User: The target is a DUF4286 family protein from Gammaproteobacteria: MQTYTFIVLTNPSEGSEEEYNRWYEEQHIPDLLKVPGVIGAQRFRMAHDPMQANPLWRYLVIYELQTEDPKEVMDEVLRRVGGETMPMSEALDPHLFAVVYEPVSVGGGAP
The starting antibody Fv, numbered sequentially along each chain, is: VH: QVQLQQSGPGLVKPSGTLSLTCAVSGASISGGGYWSWVRQSPGRGLEWIGGIYYSGGALYSPSLKSRVTMSVDQPKNQFSLHLTSVTAADTAVYYCARGGNKDDYWGQGTLVTVSS VL: DIQLTQSPSSLSVSVGDRVTITCRASQALYYPPAWYQQKPGKAPKLLLYAGSKLQSGVPSRFSGSGSGTDFTLTISSLQPEDFATYYCQHIGLYVFFGGGTKVEIK

Co-folded model of the target and the binder:
């Protein structure tokens, strides 16, 4: 078992930010956490963009994956998307960015 | 009612720049939304070119991104497409649109021909 | 990038027929697809969004289903106004359309 980080950048659909946040917190995050290998989630809203580098997405979710193969976790997520166990909301703007990262070794650092 | 009205030249010389503008009425671009351009070649299907959020953030089709820019003019309530270094392959009907999950507002379409 | 392959590319049908159009994605989709109808000389018109949700003003004879990589648009009883070209669309980081399915009168 290895740990991976799955990040997702999204926006609410126009005029739907309240519904988007409710769906994300009350429906979507719980549904993601039911997928085998998804062990944690934290939502974030952009607080500051000092370089003006991200004019696209205002929200971030960081998921923690624990798995032998992150592709298997993602395949199961994608199999559930839009079905009864993972309903999608029209309050979600479907233009999104999603990537799984693996950890790299950190240099040095003894306890 | 939201209406999208396109303007711009229908004839562009090879190696030139295709420039189109979409004027929005019945809604304010600064009120939000995703403002996009789609083209359709004769005898071909639909091709997404890209789009721009009212904030200025843009996403472009990977096949066109080196030649395309989009902009929003909030005071004029307009958004624009610029496609550089055009060839005959860029001849198409160009549509502006306000897209999203269930939004379905389209301009009238502009046939742009790339010819000497 | 995601490729959407529609089948059939065209079909010849009669009023009252049940019509099924398929859209196959080269990889599983992060969000269920939309479906558009287009008549000659007109802009596309949204029929279904988020896979199966019916756009306002679209008749209930249109329905969508599917998951993963395989999606369908069904017209339960074809009407004269339904002769058109149909496109599936996926929105993710980028937007992709299927190649279209032309529905013609027999």
């Amino acid at each position: 078992m290895q740990t991976y980080t799955f990040i997702v950048l999204t926006n609410p659909s126009e005029g739907s930010e309240e519904e988007y946040n409710r769906w994300y917190e009350e429906q979507h995050i719980p549904d993601l956490l039911k997928v085998p290998g998804v062990i944690g989630a934290q939502r974030f809203r952009m607080a500051h963009d000092p370089m003006q580098a991200n004019p696209l997405w205002r929200y971030l979710v960081i998921y923690e994956l624990q798995t032998e193969d992150p592709k298997e976790v993602m395949d199961e997520v994608l199999r559930r998307v839009g079905g009864e166990t993972m309903p999608m909301s029209e309050a979600l703007d479907p233009h999104l960015f999603a990537v799984v990262y693996e950890p790299v070794s950190v240099g040095g650092g003894a306890p | 009612q939201v209406q999208l009205q396109q303007s711009g030249p229908g004839l562009v010389k090879p190696s030139g720049t295709l420039s189109l503008t979409c004027a929005v009425s019945g809604a304010s671009i600064s009120g939000g939304g995703y403002w996009s351009w789609v083209r359709q070649s004769p005898g071909r299907g639909l091709e997404w070119i890209g789009g721009i959020y009212y904030s200025g953030g843009a996403l472009y089709s990977p096949s066109l991104k080196s030649r395309v820019t989009m902009s929003v003019d909030q005071p004029k309530n307009q958004f624009s497409l610029h496609l550089t270094s055009v060839t005959a392959a860029d001849t198409a009907v160009y549509y502006c649109a306000r897209g999203g999950n269930k939004d379905d507002y389209w301009g009238q379409g502009t046939l742009v021909t790339v010819s000497s | 990038d995601i490729q959407l392959t529609q089948s059939p590319s065209s079909l010849s049908v009669s009023v009252g027929d049940r019509v099924t159009i398929t859209c196959r994605a080269s990889q599983a989709l992060y969000y269920p697809p939309a479906w558009y109808q287009q008549k000659p000389g007109k802009a596309p018109k949204l029929l279904l969004y988020a896979g199966s949700k019916l756009q306002s003003g679209v008749p209930s004879r249109f329905s969508g289903s599917g998951s993963g990589t395989d999606f369908t648009l069904t017209i339960s009883s074809l009407q004269p106004e339904d002769f058109a070209t149909y496109y599936c669309q996926h929105i993710g980081l980028y937007v992709f359309f299927g190649g279209g399915t032309k529905v013609e009168i027999k």

Model: All structures and outcomes discussed here are computed predictions, unverified by measurement.

User: Imagine a candidate that differs from the start only by VH G57->F and VL Y31->T. How does its affinity compare?

Model: Predicted affinity is far lower, so the start remains the reference. VL Y31 lies against target M88, L92 and P94 and hydrogen-bonds to the S89 backbone, a span probably beyond threonine. VH G57 only grazes target P55 and L56. The candidate cannot be placed reliably on the target, and either substitution could be responsible.

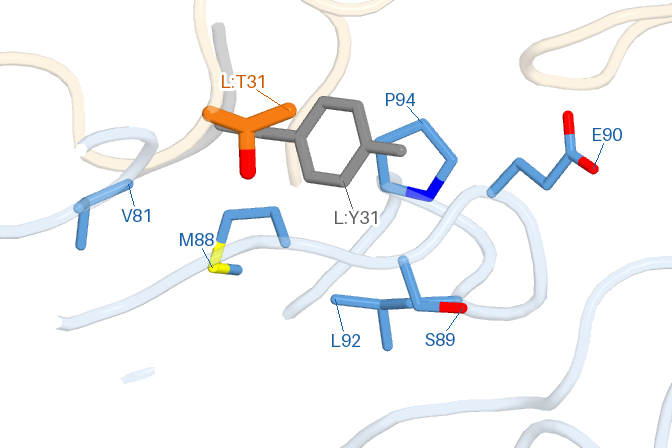
VL Y31->T overlaid on the reference pose near target M88, L92 and P94, with the old side chain gray, the new orange and the target blue. Dashes in these pictures mark polar contacts in a single prediction; the text goes by what most predictions agree on, which may be fewer bonds.

User: How do VL Y49->P and VL G92->S affect the bound state?

Model: It is predicted to be greatly destabilised, with no dependable binding geometry. Proline cannot reproduce the hydrogen bond from framework residue VL Y49 to target E90. The VL G92 backbone bonds to target H95 and L96, and adding a side chain might disturb that stretch of CDR-L3.

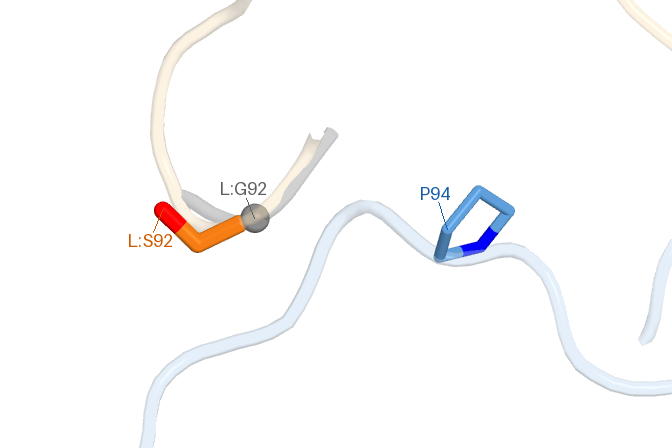
VL G92->S beside target P94.

User: What is the effect of VH G32->Q, VH A58->V and VL Y31->I on binding?

Model: Negative, and strongly so in the prediction. VL I31 touches target L96 but gives up the tyrosine's contacts with M88, S89, L92 and P94. Packing against target W57 and F97 also disappears. These losses seem to outweigh the gains, which include VH Q32 reaching target E14 and G15. VH position 58 stays peripheral.

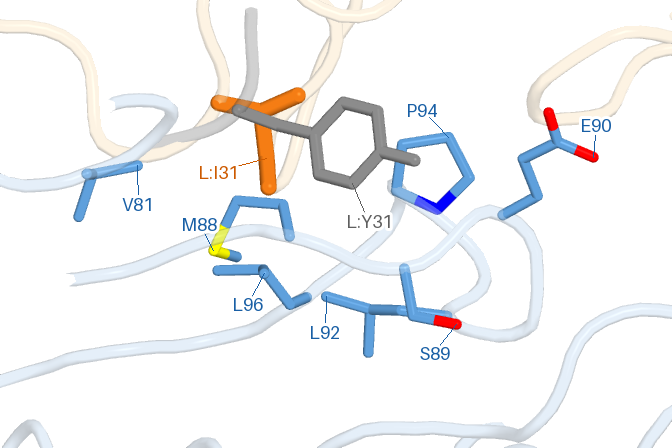
VL Y31->I among target M88, L92, P94 and L96.

User: How does affinity compare with VH L59->D, VL Q55->A and VL L93->F?

Model: It is expected to be far lower than the reference's. VH L59 contacts target L56, W57 and H95, and VL L93 contacts target W57 and F97, while VL Q55 has no lasting partner. Changing both leucines may upset this largely hydrophobic patch, but the modelled complex is too uncertain to show how.

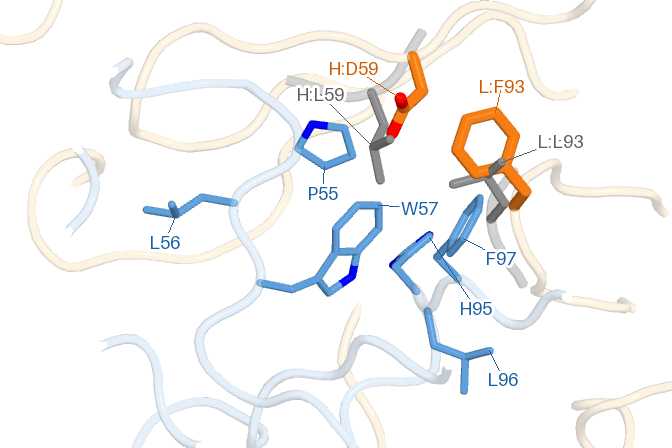
VL L93->F and VH L59->D around target L56, W57, H95 and F97.

User: What happens to the bound state with VH Y34->F, VH R98->Y and VL I91->V?

Model: It is destabilised in the model. VH F34 still meets target H95, and VL V91 still meets target P94 and H95. The salt bridge from VH R98 to target E14 becomes a neutral hydrogen bond, a plausible cost even though VL K53 gains a bridge to target E90. Packing against target W57 and F97 is also lost.

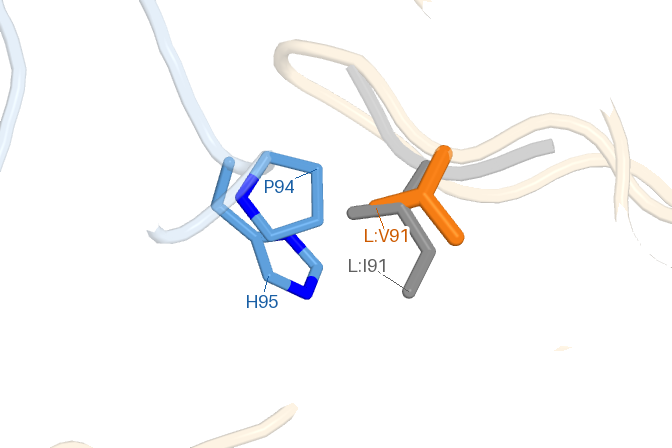
VL I91->V beside target P94 and H95.

User: What is the effect on binding of VH Y34->L, VL Y30->F and VL I91->V?

Model: Positive, by prediction, and this candidate becomes the reference. Where VL Y30 rests against target L78 alone, phenylalanine also reaches F6, L96 and A98. Shedding the hydroxyl probably lets the ring settle into this nonpolar pocket. VH L34 and VL V91 keep their predecessors' contacts and may contribute too.

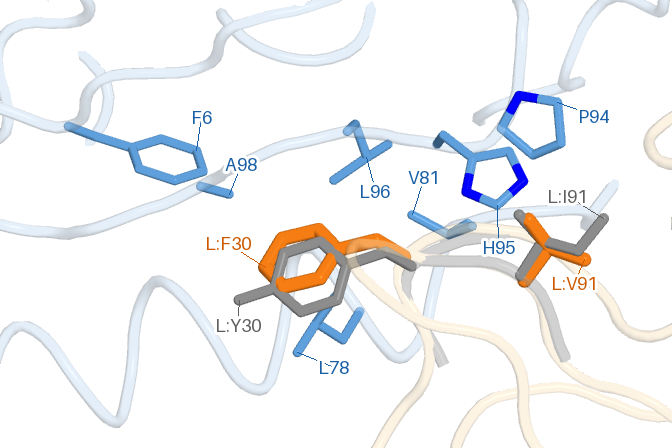
VL Y30->F and VL I91->V with target F6, L78, P94, H95, L96 and A98.

User: Suppose this reference takes VH L59->D and VL F30->S. Where does its affinity stand?

Model: Far lower, as computed, and no trustworthy complex emerges. Serine is small and polar, so it probably leaves the pocket around VL F30 empty. VH D59 also brings a charge beside target L56 and H95, and this candidate cannot separate the two effects.

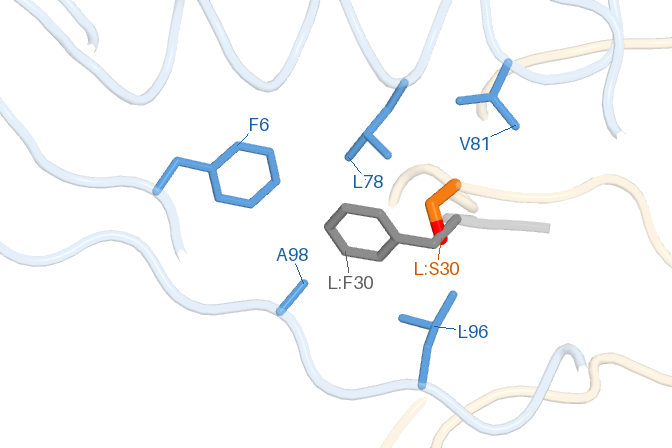
VL F30->S overlaid on the reference pose near target F6, L78, L96 and A98.

User: How would you characterise the bound state with VH G32->N, VH A58->V and VL V91->Y?

Model: Strongly destabilised, according to the prediction. VL Y91 retains target P94 but loses H95, suggesting that a large ring fits poorly where valine sits. VH N32 gains packing against target E14, while VH V58, like the alanine, only brushes target L56.

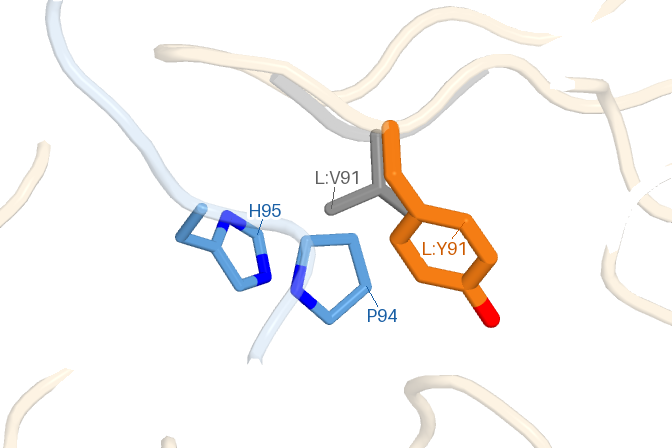
VL V91->Y beside target P94 and H95.

User: How do VL F30->S and VL L93->F affect binding?

Model: Negatively, by a large predicted margin, with the binding geometry unresolved. Serine again removes the ring that fills the pocket by target L78 and L96, making it the natural suspect. However, replacing VL L93 beside target W57 may also cost something.

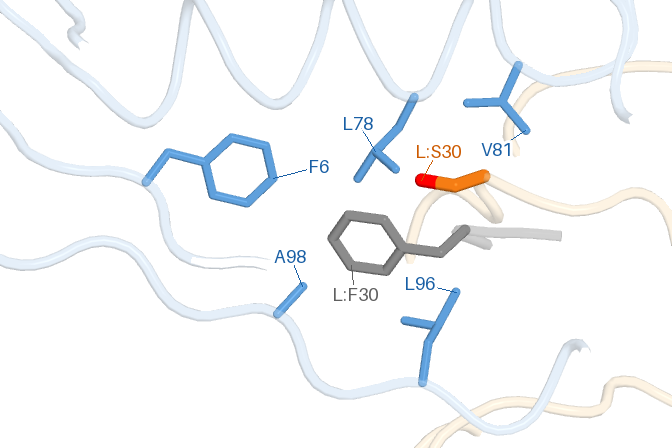
VL F30->S superimposed on the reference pose among target F6, L78, V81 and L96.

User: How does affinity compare after VH N101->Q, VL F30->Y and VL V91->I?

Model: Modelled affinity is far below the reference's. VH N101 in CDR-H3 hydrogen-bonds to target S13 and the backbones of E90 and L92. Glutamine, one methylene longer, loses those bonds. VL Y30 keeps target L78 and L96 but loses F6 and A98, while VL I91 has the same partners as valine. Both sets of losses could matter.

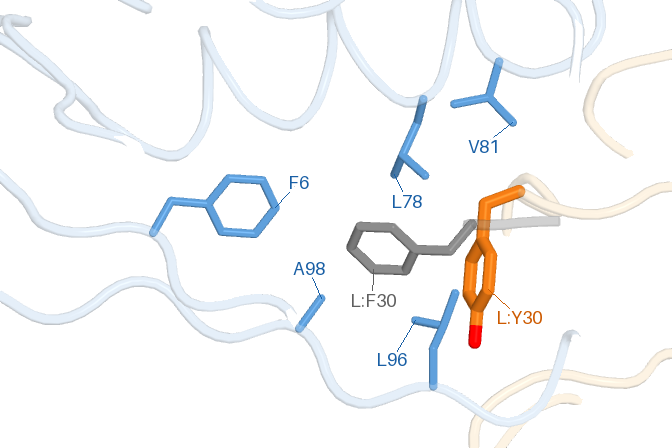
VL F30->Y near target F6, L78, L96 and A98.

User: What do VH S55->T, VH L59->D and VH G99->N do to the bound state?

Model: They are predicted to stabilise it, and all three enter the reference. VH D59 stays against target L56 and H95 and adds a hydrogen bond to H95. VH Y53 and the VL L93 backbone also gain bonds to that histidine, as VL G92 loses its own. VH position 55 trades a bond to target P55 for one to N54, and VH N99 makes no persistent contact.

The richer polar network around target H95 may explain the gain. It also suggests that the earlier candidates carrying VH D59 suffer from their accompanying substitutions.

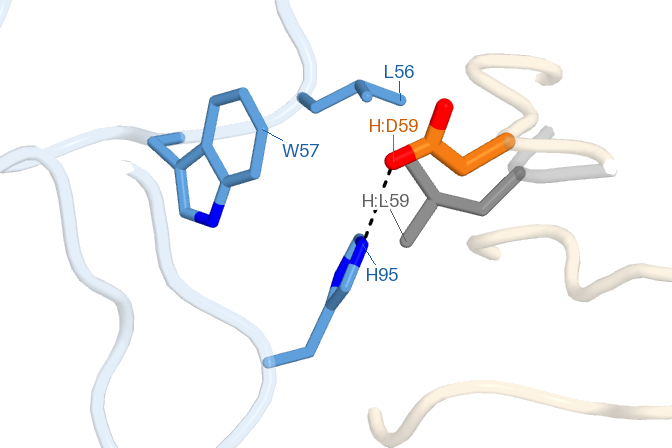
VH L59->D beside target L56, W57 and H95.

User: What is the effect of VH Y53->T and VH A58->S on binding?

Model: Negative, in the prediction. VH T53 still touches target L56 but loses the tyrosine's hydrogen bonds to D93 and H95, presumably because it is too short. Packing against target H95 thins as well, and VH S58 loses a marginal contact with target L56.

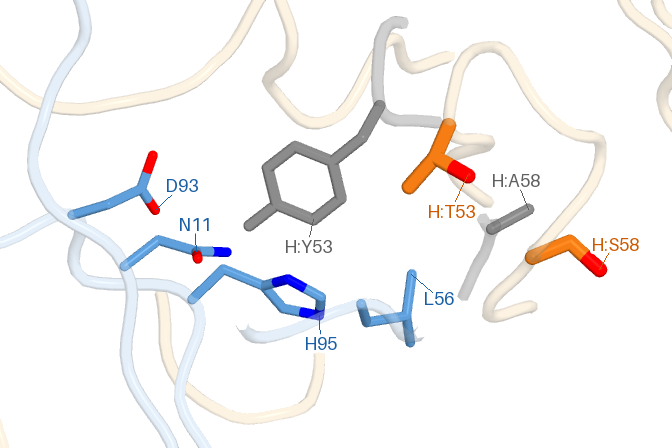
VH Y53->T and VH A58->S near target L56, D93 and H95.

User: Imagine the reference with VH G31->N, VL Y31->W and VL Y49->H. How does its affinity compare?

Model: It is expected to be far lower. VL W31 still covers target M88, L92 and P94 but loses the bond to the S89 backbone, hinting that the tyrosine hydroxyl matters. VH N101 also lets go of target S13, and VL P32 of target M88. VL H49 keeps a bond to target E90 without the packing, and new contacts from VH N31 to target E14 and G15 apparently cannot compensate.

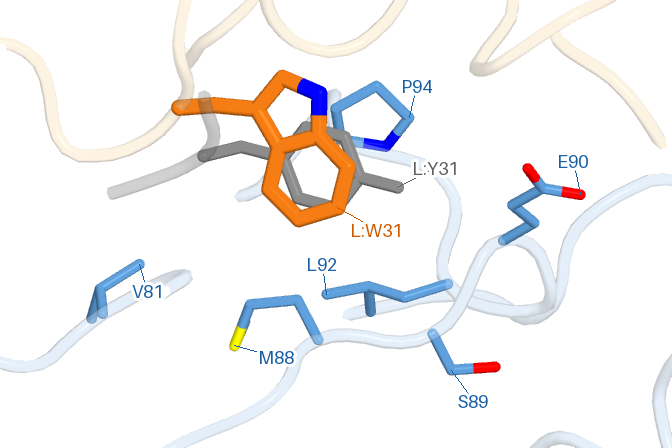
VL Y31->W among target M88, S89, L92 and P94.

User: How does the bound state respond to VH Y53->H, VH D59->L and VH N101->S?

Model: It is destabilised, as modelled. VH H53 loses the bonds to target D93 and H95, VH L59 retains only target L56, and VH S101 has none of the asparagine's steady contacts. Two polar networks weaken together, so no single substitution can be blamed.

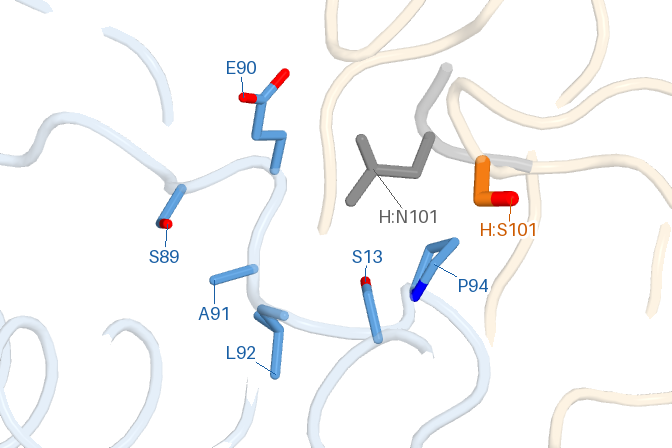
VH N101->S near target S13, E90 and L92.

User: What is the effect of VL Y49->F and VL L93->Y?

Model: Positive, as predicted, and both are carried forward. VL F49 stays against target E90 without the hydrogen bond. VL Y93 keeps the leucine's contacts with target W57 and F97 and its backbone bonds to H95 and L96. A ring may suit those aromatic neighbours, but the contacts alone do not explain the gain.

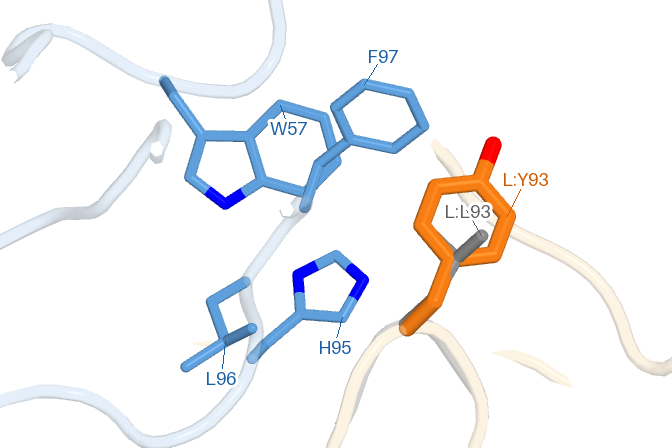
VL L93->Y beside target W57, H95, L96 and F97.

User: Which design is best overall?

Model: That last candidate, predicted to bind far better than the start: VH: QVQLQQSGPGLVKPSGTLSLTCAVSGASISGGGLWSWVRQSPGRGLEWIGGIYYTGGADYSPSLKSRVTMSVDQPKNQFSLHLTSVTAADTAVYYCARNGNKDDYWGQGTLVTVSS VL: DIQLTQSPSSLSVSVGDRVTITCRASQALFYPPAWYQQKPGKAPKLLLFAGSKLQSGVPSRFSGSGSGTDFTLTISSLQPEDFATYYCQHVGYYVFFGGGTKVEIK

It carries Y34->L, S55->T, L59->D and G99->N in VH, and Y30->F, Y49->F, I91->V and L93->Y in VL.

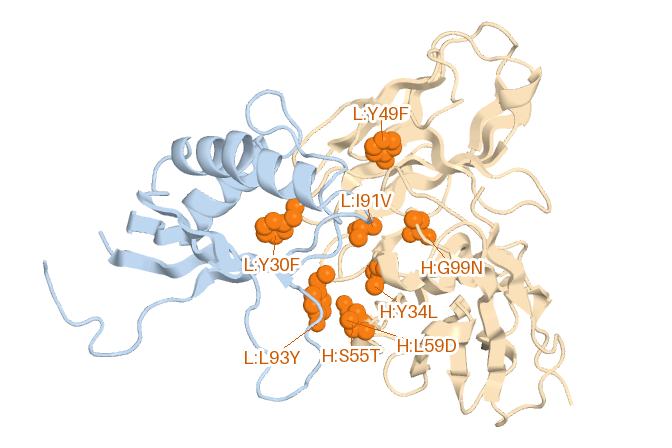
The final complex, with the target pale blue, the binder pale orange and side chains that differ from the start as orange spheres.

User: What does this target want from a binder?

Model: The predictions favor a close fit along target M88 to A98. In VL, that means phenylalanine at 30 for the nonpolar pocket, tyrosine at 31 for packing and a backbone bond, a compact aliphatic residue at 91, and glycine at 92 and tyrosine at 93 pairing with the target L96 backbone. In VH, they favor polar groups of matching reach: Y53 and D59 around target H95, N101 at the target E90 and L92 backbones, and positively charged R98 opposite target E14.

They disfavor serine at VL 30, replacing VL Y31, a bulky ring at VL 91, shortening VH Y53 and changing the length of VH N101. Since every candidate combines substitutions, each of these preferences remains an inference.